# Reshaping a nanobody against a Cellvibrio protein

We begin with a nanobody modelled with all three of its binding loops, CDR1 to CDR3, against a gamma-glutamylcyclotransferase family protein from Cellvibrio.

The target: MITDLLFVYGTLRRDCPNGAHPQYLAGAEFITSAQVRGKLYRVSYYPALVLDDGGWVQGEIYRLHNEQQLARLDAYEECTYPASPEQEYQRCVINAQTANGETFKVWVYAWQRPLENLPLIASGDFLNP

The starting nanobody: DVQLVESGGGLVQPGGSLRLSCAYSGSFTRSMIIDWYRQAPGKERELVAGIVISRRLKADSTNYADSVKGRFTISRDSAKNTVYLQMNSLKPEDTAVYYCNALVKNDPPQYNYWGQGTQVTVSS

The predicted pose of the binder on its target:
Amino acid sequence: MITDLLFVYGTLRRDCPNGAHPQYLAGAEFITSAQVRGKLYRVSYYPALVLDDGGWVQGEIYRLHNEQQLARLDAYEECTYPASPEQEYQRCVINAQTANGETFKVWVYAWQRPLENLPLIASGDFLNP
Amino acid sequence: DVQLVESGGGLVQPGGSLRLSCAYSGSFTRSMIIDWYRQAPGKERELVAGIVISRRLKADSTNYADSVKGRFTISRDSAKNTVYLQMNSLKPEDTAVYYCNALVKNDPPQYNYWGQGTQVTVSS
Repeated sequence: MITDLLFVYGTLRRDCPNGAHPQYLAGAEFITSAQVRGKLYRVSYYPALVLDDGGWVQGEIYRLHNEQQLARLDAYEECTYPASPEQEYQRCVINAQTANGETFKVWVYAWQRPLENLPLIASGDFLNP
Repeated sequence: DVQLVESGGGLVQPGGSLRLSCAYSGSFTRSMIIDWYRQAPGKERELVAGIVISRRLKADSTNYADSVKGRFTISRDSAKNTVYLQMNSLKPEDTAVYYCNALVKNDPPQYNYWGQGTQVTVSS
């Protein structure tokens, strides 16, 4: 793996109600809260991160156990690596930043479909829209 | 709501085979992930295999725990709304209650459903 760190910002966040964290990130080590450059949109009960220099999106960094855990997360996101064009998300490597200015090289699932008229989550925080 | 009914468990000798079934009923609008989990006495529940069924994508996607790769195969019969776990070359350490799980991604929110489990015992 290019990195064993994953940045999550939506239904995989620790405190997301009815989320997937207990099933898909069990045993992953919480590293820190962090943010990435981008904008957050509401698709439905789940969000879309669009990578963009014009905003900040809040999330959490976890250290994955192994490539099996990453493969399960790819299944959850209905994603291949590299992604096919019809998939909603692509897994890619970006920099995440903490409040202290520390940076981490992280995997993230970023939206790759047209936005259409998806509403912006202006706060950049899925759990505090 | 989605309902799950497991079947196919039983007693088998080492090296034998079993086929577990998870029949699902109800509807989903986007996708559903069907996983098999197992839990041996005194152990944590662990993932065995999973399959993604998507209305948006043409091909199912499968994944396996390292301990069962090459021995177990997950598959689906869409006409019967059933997911199968073919278990070959069974070992005593495969003894567990096997659970079917469905994560249903609908518009509205996703929901998680569990079956009641089926016992698999591998013993000489």

Numbering runs sequentially along each chain and follows no antibody scheme. Every structure and outcome here comes from computational prediction of the interface, and none is measured.

Part of the site is helical. There, the nanobody's Ile33 and Leu103 rest on target Tyr76, its Asp35 pairs with target Arg72, and its Asn101 and Asn112 hydrogen-bond to target Gln23. The rest is loops, where the nanobody's Arg30, Ser31, Ser54, Arg56 and Lys105 gather around target Glu78 and Glu88, and CDR3 leans on target Tyr45.

We compare each design with the parent, meaning the best design so far.

## 1. Positions 32 and 58

With Met32 to Leu in CDR1 and Lys58 to Gly in CDR2, the nanobody is predicted to bind better. Neither position touches the target steadily, before or after. Elsewhere, Leu57 settles against target Gln87, while Arg56 loses its salt bridge to target Glu78 and Asn112 its hydrogen bond to target Gln23. These contacts do not explain the gain. We carry both substitutions forward.

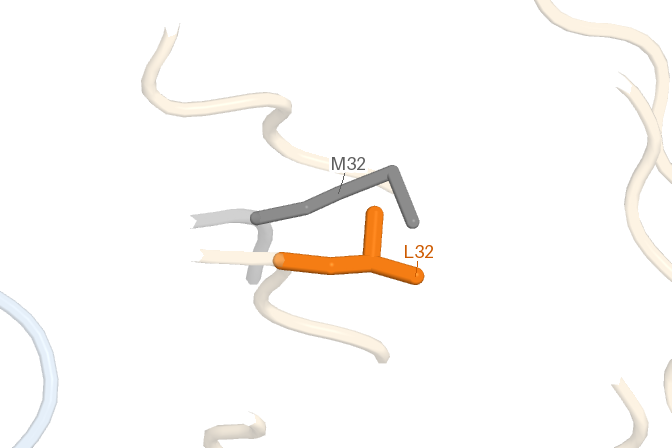
Met32 to Leu, with the old side chain gray and the new one orange; target residues, blue in these close-ups, are too distant to appear here. These views use one predicted model apiece and draw its polar contacts as dashes; a bond that most other predictions lack is treated as absent in the text.

## 2. Positions 56 and 109

After Arg56 to Tyr in CDR2 and Pro109 to Gly in CDR3, predicted affinity improves. Arg56 lay against target Glu88 and hydrogen-bonded to the backbone of target Glu86; the broad tyrosine ring lies against both Glu78 and Glu88. Glycine gives up most of proline's contact with target Tyr45, but neighboring Gln110 now packs against target Tyr45 and Tyr76 and hydrogen-bonds to the latter. A more flexible CDR3 may allow that, although either substitution could be responsible for the gain. This becomes the parent.

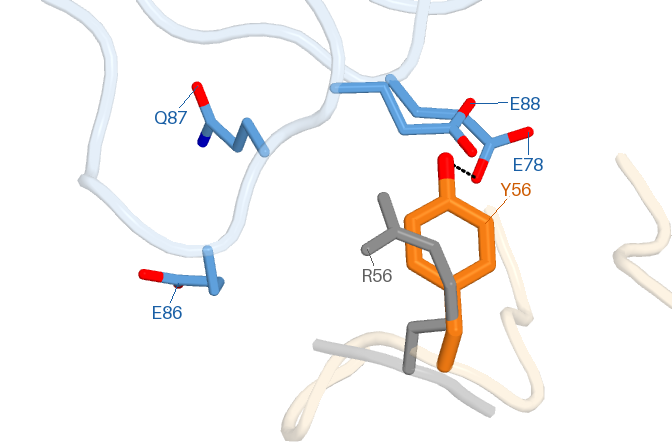
Arg56 to Tyr, with target Glu78, Glu86, Gln87 and Glu88.

## 3. Positions 53 and 110

Ile53 to Val in CDR2 with Gln110 to Pro in CDR3 gives a much weaker predicted binder than the parent. Position 53 stays clear of the target. Proline, which restricts the backbone and has no polar side chain, loses Gln110's hold on both target tyrosines. That loss is the likelier cause, and a new contact between framework Asn63 and target Arg72 does not make up for it. The parent stays.

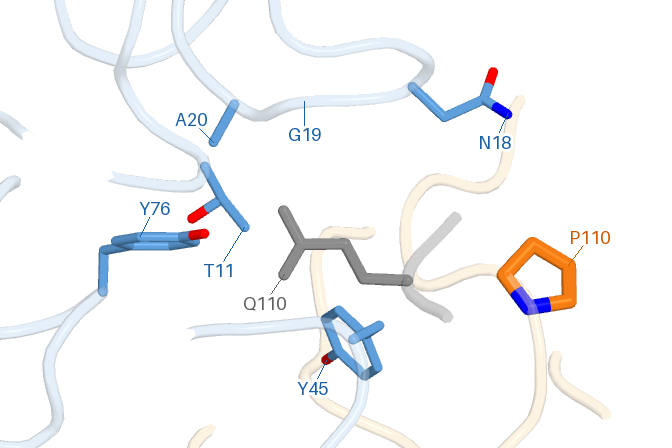
Gln110 to Pro, with target residues including Asn18, Tyr45 and Tyr76.

## 4. Positions 33 and 103

With Ile33 to Phe in CDR1 and Leu103 to Glu in CDR3, the modelled interface is far worse. Both original side chains pack against target Tyr76, and the new design cannot be placed reliably. Phenylalanine may crowd this spot, and glutamate brings charge to a nonpolar contact. We keep neither.

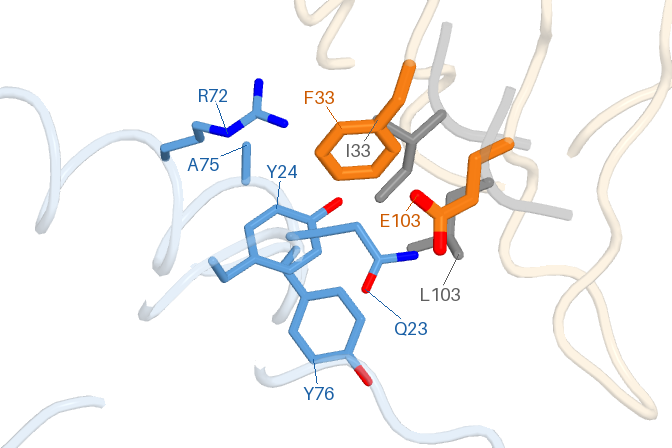
Ile33 to Phe and Leu103 to Glu, with target Gln23, Tyr24, Arg72, Ala75 and Tyr76.

## 5. Positions 54 and 110

Following Ser54 to Asn in CDR2 and Gln110 to Glu, predicted affinity drops sharply. Serine's hydrogen bond to target Glu78 gives way to a glancing contact, and Tyr56 slips off target Glu88. Glu110 still packs against target Tyr45 and Tyr76, and hydrogen-bonds to both. The visible damage is therefore in CDR2, though added negative charge near an acidic site could also cost something. The parent is unchanged.

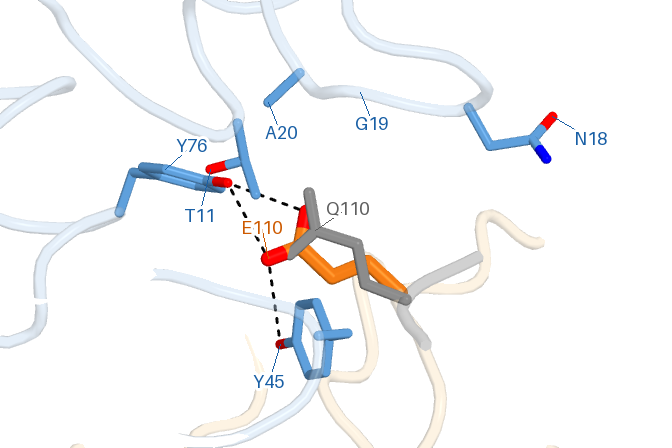
Gln110 to Glu, with target residues including Asn18, Tyr45 and Tyr76.

## 6. Positions 31 and 101

Ser31 to Arg in CDR1 with Asn101 to Leu in CDR3 is expected to bind far more weakly than the parent. Ser31 hydrogen-bonded to target Glu78 and Asn101 to target Gln23; now no convincing pose emerges. Arginine complements glutamate in charge but may be too long for serine's place, and leucine's side chain cannot hydrogen-bond. Both are dropped.

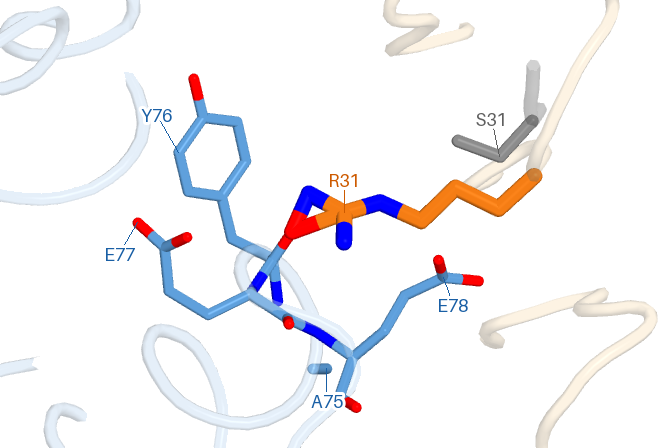
Ser31 to Arg, with target Ala75, Tyr76, Glu77 and Glu78.

## 7. Positions 35 and 107

With Asp35 to Asn in CDR1 and Asp107 to Ser in CDR3, predicted binding is much worse. Asp35 formed a salt bridge with target Arg72, and Asp107 a hydrogen bond with target Ser44. Without them the pose is uncertain. Asparagine keeps aspartate's shape but loses its charge, which suggests the salt bridge matters, though the shorter reach of Ser107 could contribute. We stay with the parent.

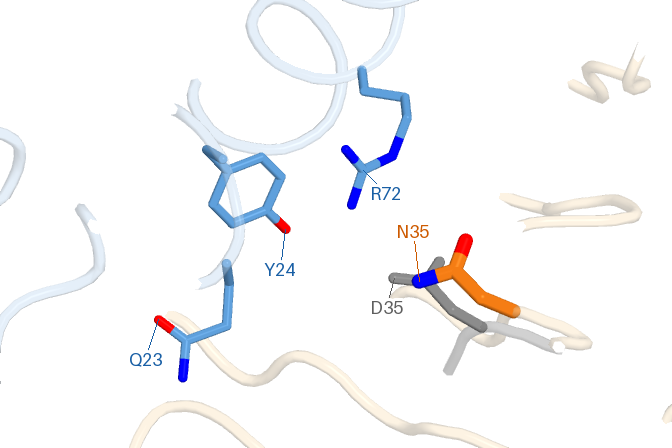
Asp35 to Asn, with target Gln23, Tyr24 and Arg72.

## 8. Positions 56 and 105

After Tyr56 to Lys and, in CDR3, Lys105 to Tyr, computed affinity is greatly reduced. Tyr56 covered target Glu78 and Glu88. Lys105 packed against target Tyr76, hydrogen-bonded to its backbone and formed a salt bridge with Glu78. The swap leaves no dependable pose, perhaps because tyrosine cannot supply that charge and lysine offers no flat packing surface. We set it aside.

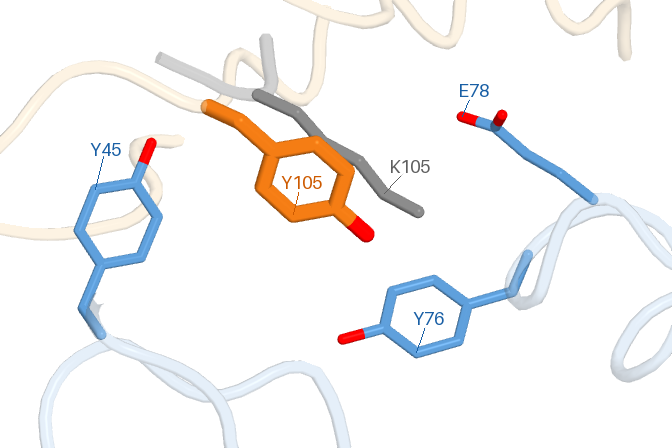
Lys105 to Tyr, with target Tyr45, Tyr76 and Glu78.

## 9. Positions 33 and 53

Ile33 to Leu with Ile53 to Val gives a stronger predicted binder than the parent. Leucine packs against target Tyr76 as isoleucine did, Val53 remains off the target, and Gln110 gains a hydrogen bond to the backbone of target Asn18. Different branching may subtly improve the fit, but we cannot divide the credit. Since Val53 is tolerated here, Pro110 looks more clearly like the problem in design 3. This is our new parent.

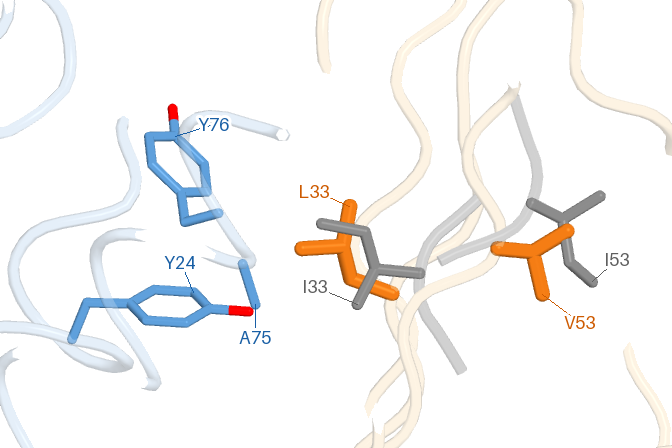
Ile33 to Leu and Ile53 to Val, with target Tyr24, Ala75 and Tyr76.

## 10. Positions 30 and 107

With Arg30 to Ile in CDR1 and Asp107 to Gly, the nanobody is predicted to bind far worse. Arg30 formed salt bridges with target Glu78 and Glu88, and both packed against and hydrogen-bonded to target Tyr46. Isoleucine can supply none of that polar chemistry, and glycine removes the side chain that reached target Ser44. The design finds no trustworthy placement, and the parent stands.

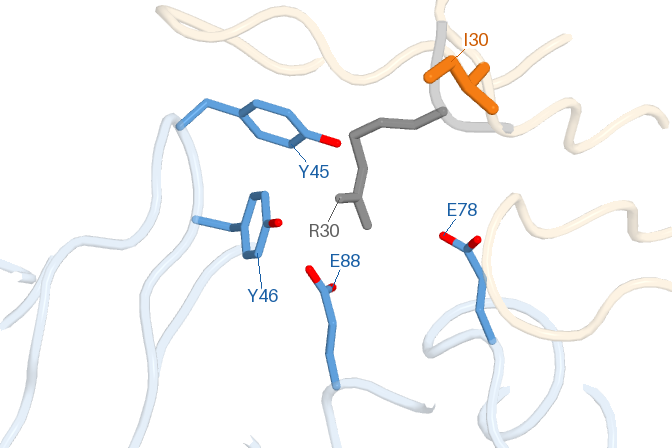
Arg30 to Ile, with the variant laid onto the earlier design's pose beside target Tyr45, Tyr46, Glu78 and Glu88.

## 11. Positions 56 and 109

Following Tyr56 to Arg and Gly109 to Pro, predicted affinity falls steeply. In the parent, Tyr56 spans target Glu78, Glu86, Gln87 and Glu88, with a backbone hydrogen bond to Gln87, while Gly109 only grazes target Tyr45. Reversing design 2 leaves the pose unresolved. The starting nanobody accommodated both restored residues, so their effect seems to depend on the surrounding sequence. Tyr56 and Gly109 stay.

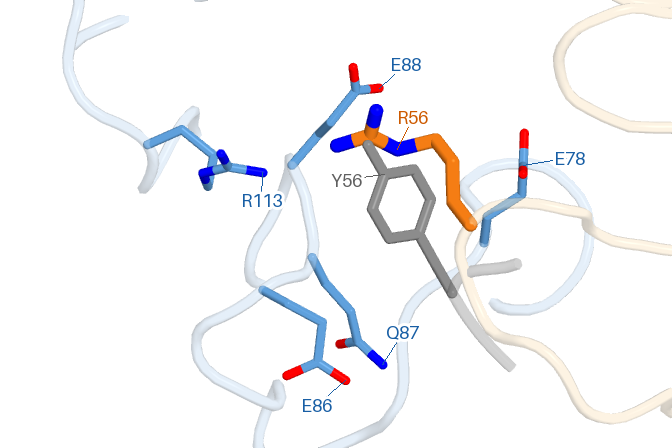
Tyr56 to Arg, with the variant laid onto the earlier design's pose beside target Glu78, Glu86, Gln87, Glu88 and Arg113.

## 12. Positions 33 and 103

Leu33 to Asn with Leu103 to Ser makes a much weaker binder in the prediction. Both leucines rested on target Tyr76, and their polar replacements yield no reliable complex. A plausible reading is that this aromatic ring needs nonpolar cover. We retain the leucines.

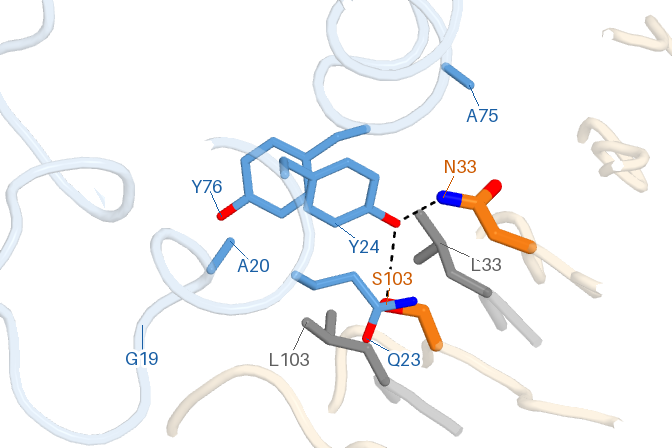
Leu33 to Asn and Leu103 to Ser, with target residues including Gln23, Tyr24 and Tyr76.

## 13. Positions 33 and 106

With Leu33 to Glu and, in CDR3, Asn106 to Gly, modelled binding is far worse. Again there is no settled pose. Asn106 only brushed target Tyr45, so suspicion falls on the charge replacing leucine against target Tyr76, although glycine could also loosen the loop. Neither goes forward.

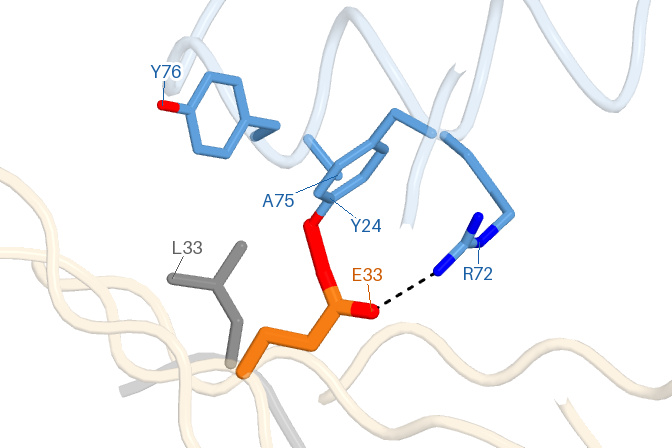
Leu33 to Glu, with target Tyr24, Arg72, Ala75 and Tyr76.

## 14. Positions 57 and 103

After Leu57 to Arg in CDR2 and Leu103 to Tyr, expected affinity is much lower. Tyr103 keeps the contact with target Tyr76 and extends to target Ala20, Gln23 and Tyr24. Leu33 also gains target Tyr24, and Ser31 packs against target Glu78.

But Arg57 abandons leucine's packing on target Glu78 and Cys79, Ser54 lets go of Glu78, and Tyr56 loses its backbone hydrogen bond to target Gln87. Extra contact on the helical side apparently cannot offset a loosened CDR2. We keep the parent.

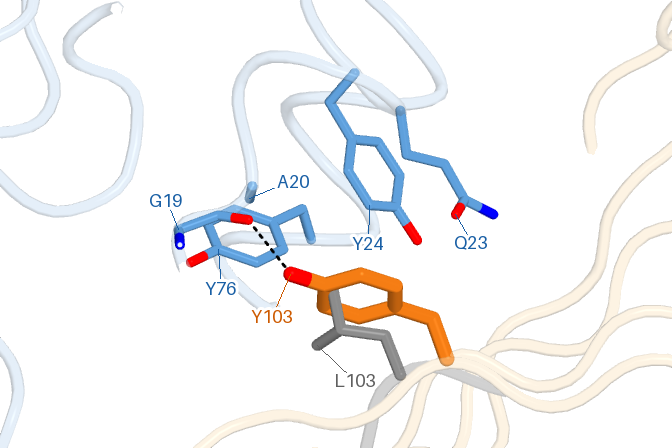
Leu103 to Tyr, with target Gly19, Ala20, Gln23, Tyr24 and Tyr76.

## 15. Positions 57 and 109

Leu57 to His with Gly109 to Leu is predicted to bind far more weakly than the parent. Neither new side chain holds the target steadily. Leu33 again picks up target Tyr24, and Ser54 and Tyr56 suffer the same losses as in design 14. Both designs replace Leu57, suggesting that its nonpolar packing helps seat CDR2. The parent remains.

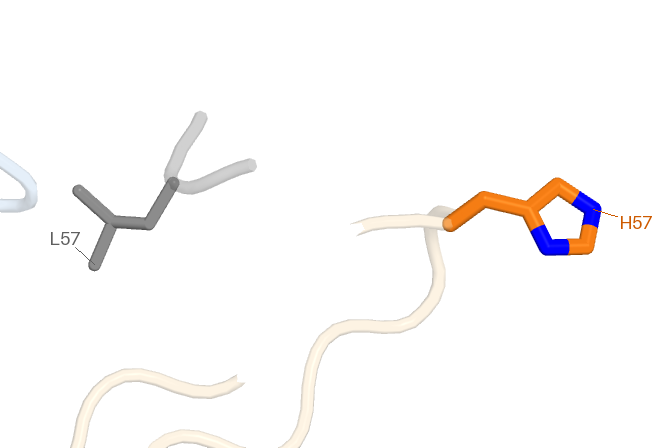
Leu57 to His, with the old binder laid onto the new pose and no target residue near enough to draw.

## 16. Positions 56 and 110

With Tyr56 to Asn and Gln110 to Ala, the predicted interface is much worse, and the nanobody has no clear placement. Asparagine is probably too small to cover the target's acidic loop as tyrosine did. Alanine lacks the reach and amide that let Gln110 engage target Asn18, Tyr45 and Tyr76. We discard both.

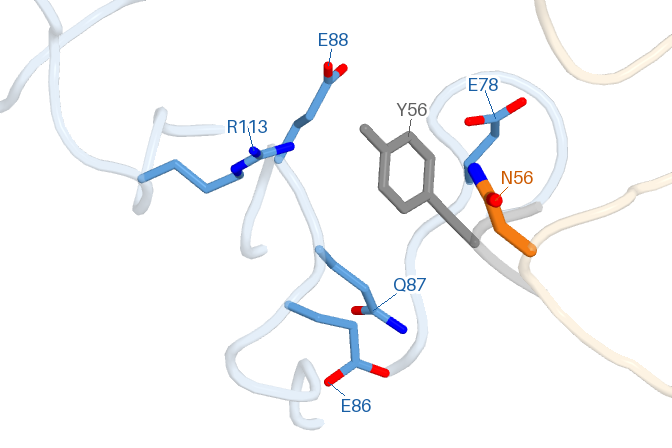
Tyr56 to Asn, with target Glu78, Glu86, Gln87, Glu88 and Arg113.

## What this target wants

The best overall is design 9, which has a confidently modelled interface and is predicted to bind far better than the start. It carries Leu32, Leu33, Val53, Tyr56, Gly58 and Gly109.

Its sequence: DVQLVESGGGLVQPGGSLRLSCAYSGSFTRSLLIDWYRQAPGKERELVAGIVVSRYLGADSTNYADSVKGRFTISRDSAKNTVYLQMNSLKPEDTAVYYCNALVKNDPGQYNYWGQGTQVTVSS

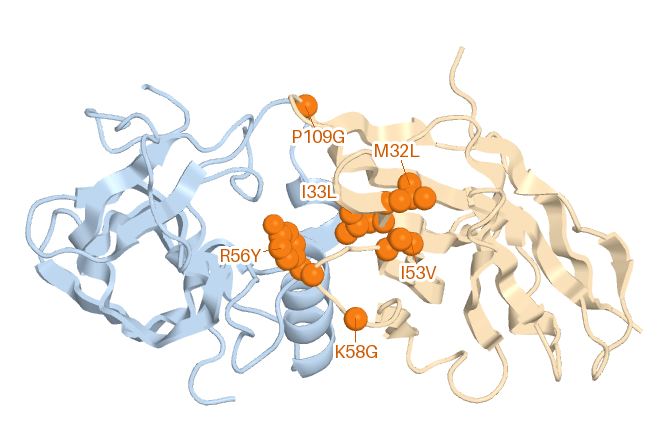
The whole final complex, with the target pale blue, the nanobody pale orange and the side chains that differ from the start as orange spheres.

Because substitutions come in pairs, preferences at single positions remain inferences. Around target Tyr76, the predictions favor medium-sized aliphatic side chains, with leucine at nanobody positions 33 and 103. Around target Glu78 and Glu88, they favor positive charge from Arg30 and Lys105, small hydrogen-bond donors at Ser31 and Ser54, and packing from aromatic Tyr56 and nonpolar Leu57. They also favor acidic Asp35 opposite target Arg72, Asp107 opposite target Ser44, and a flexible Gly109 beside Gln110, whose long, neutral side chain reaches target Tyr45 and Tyr76.

The predictions argue against polar or bulky replacements at 33 and 103, proline at 110, removing the salt-bridge partners, and any trade that gains contact elsewhere while loosening CDR2 from the target's Glu78 loop.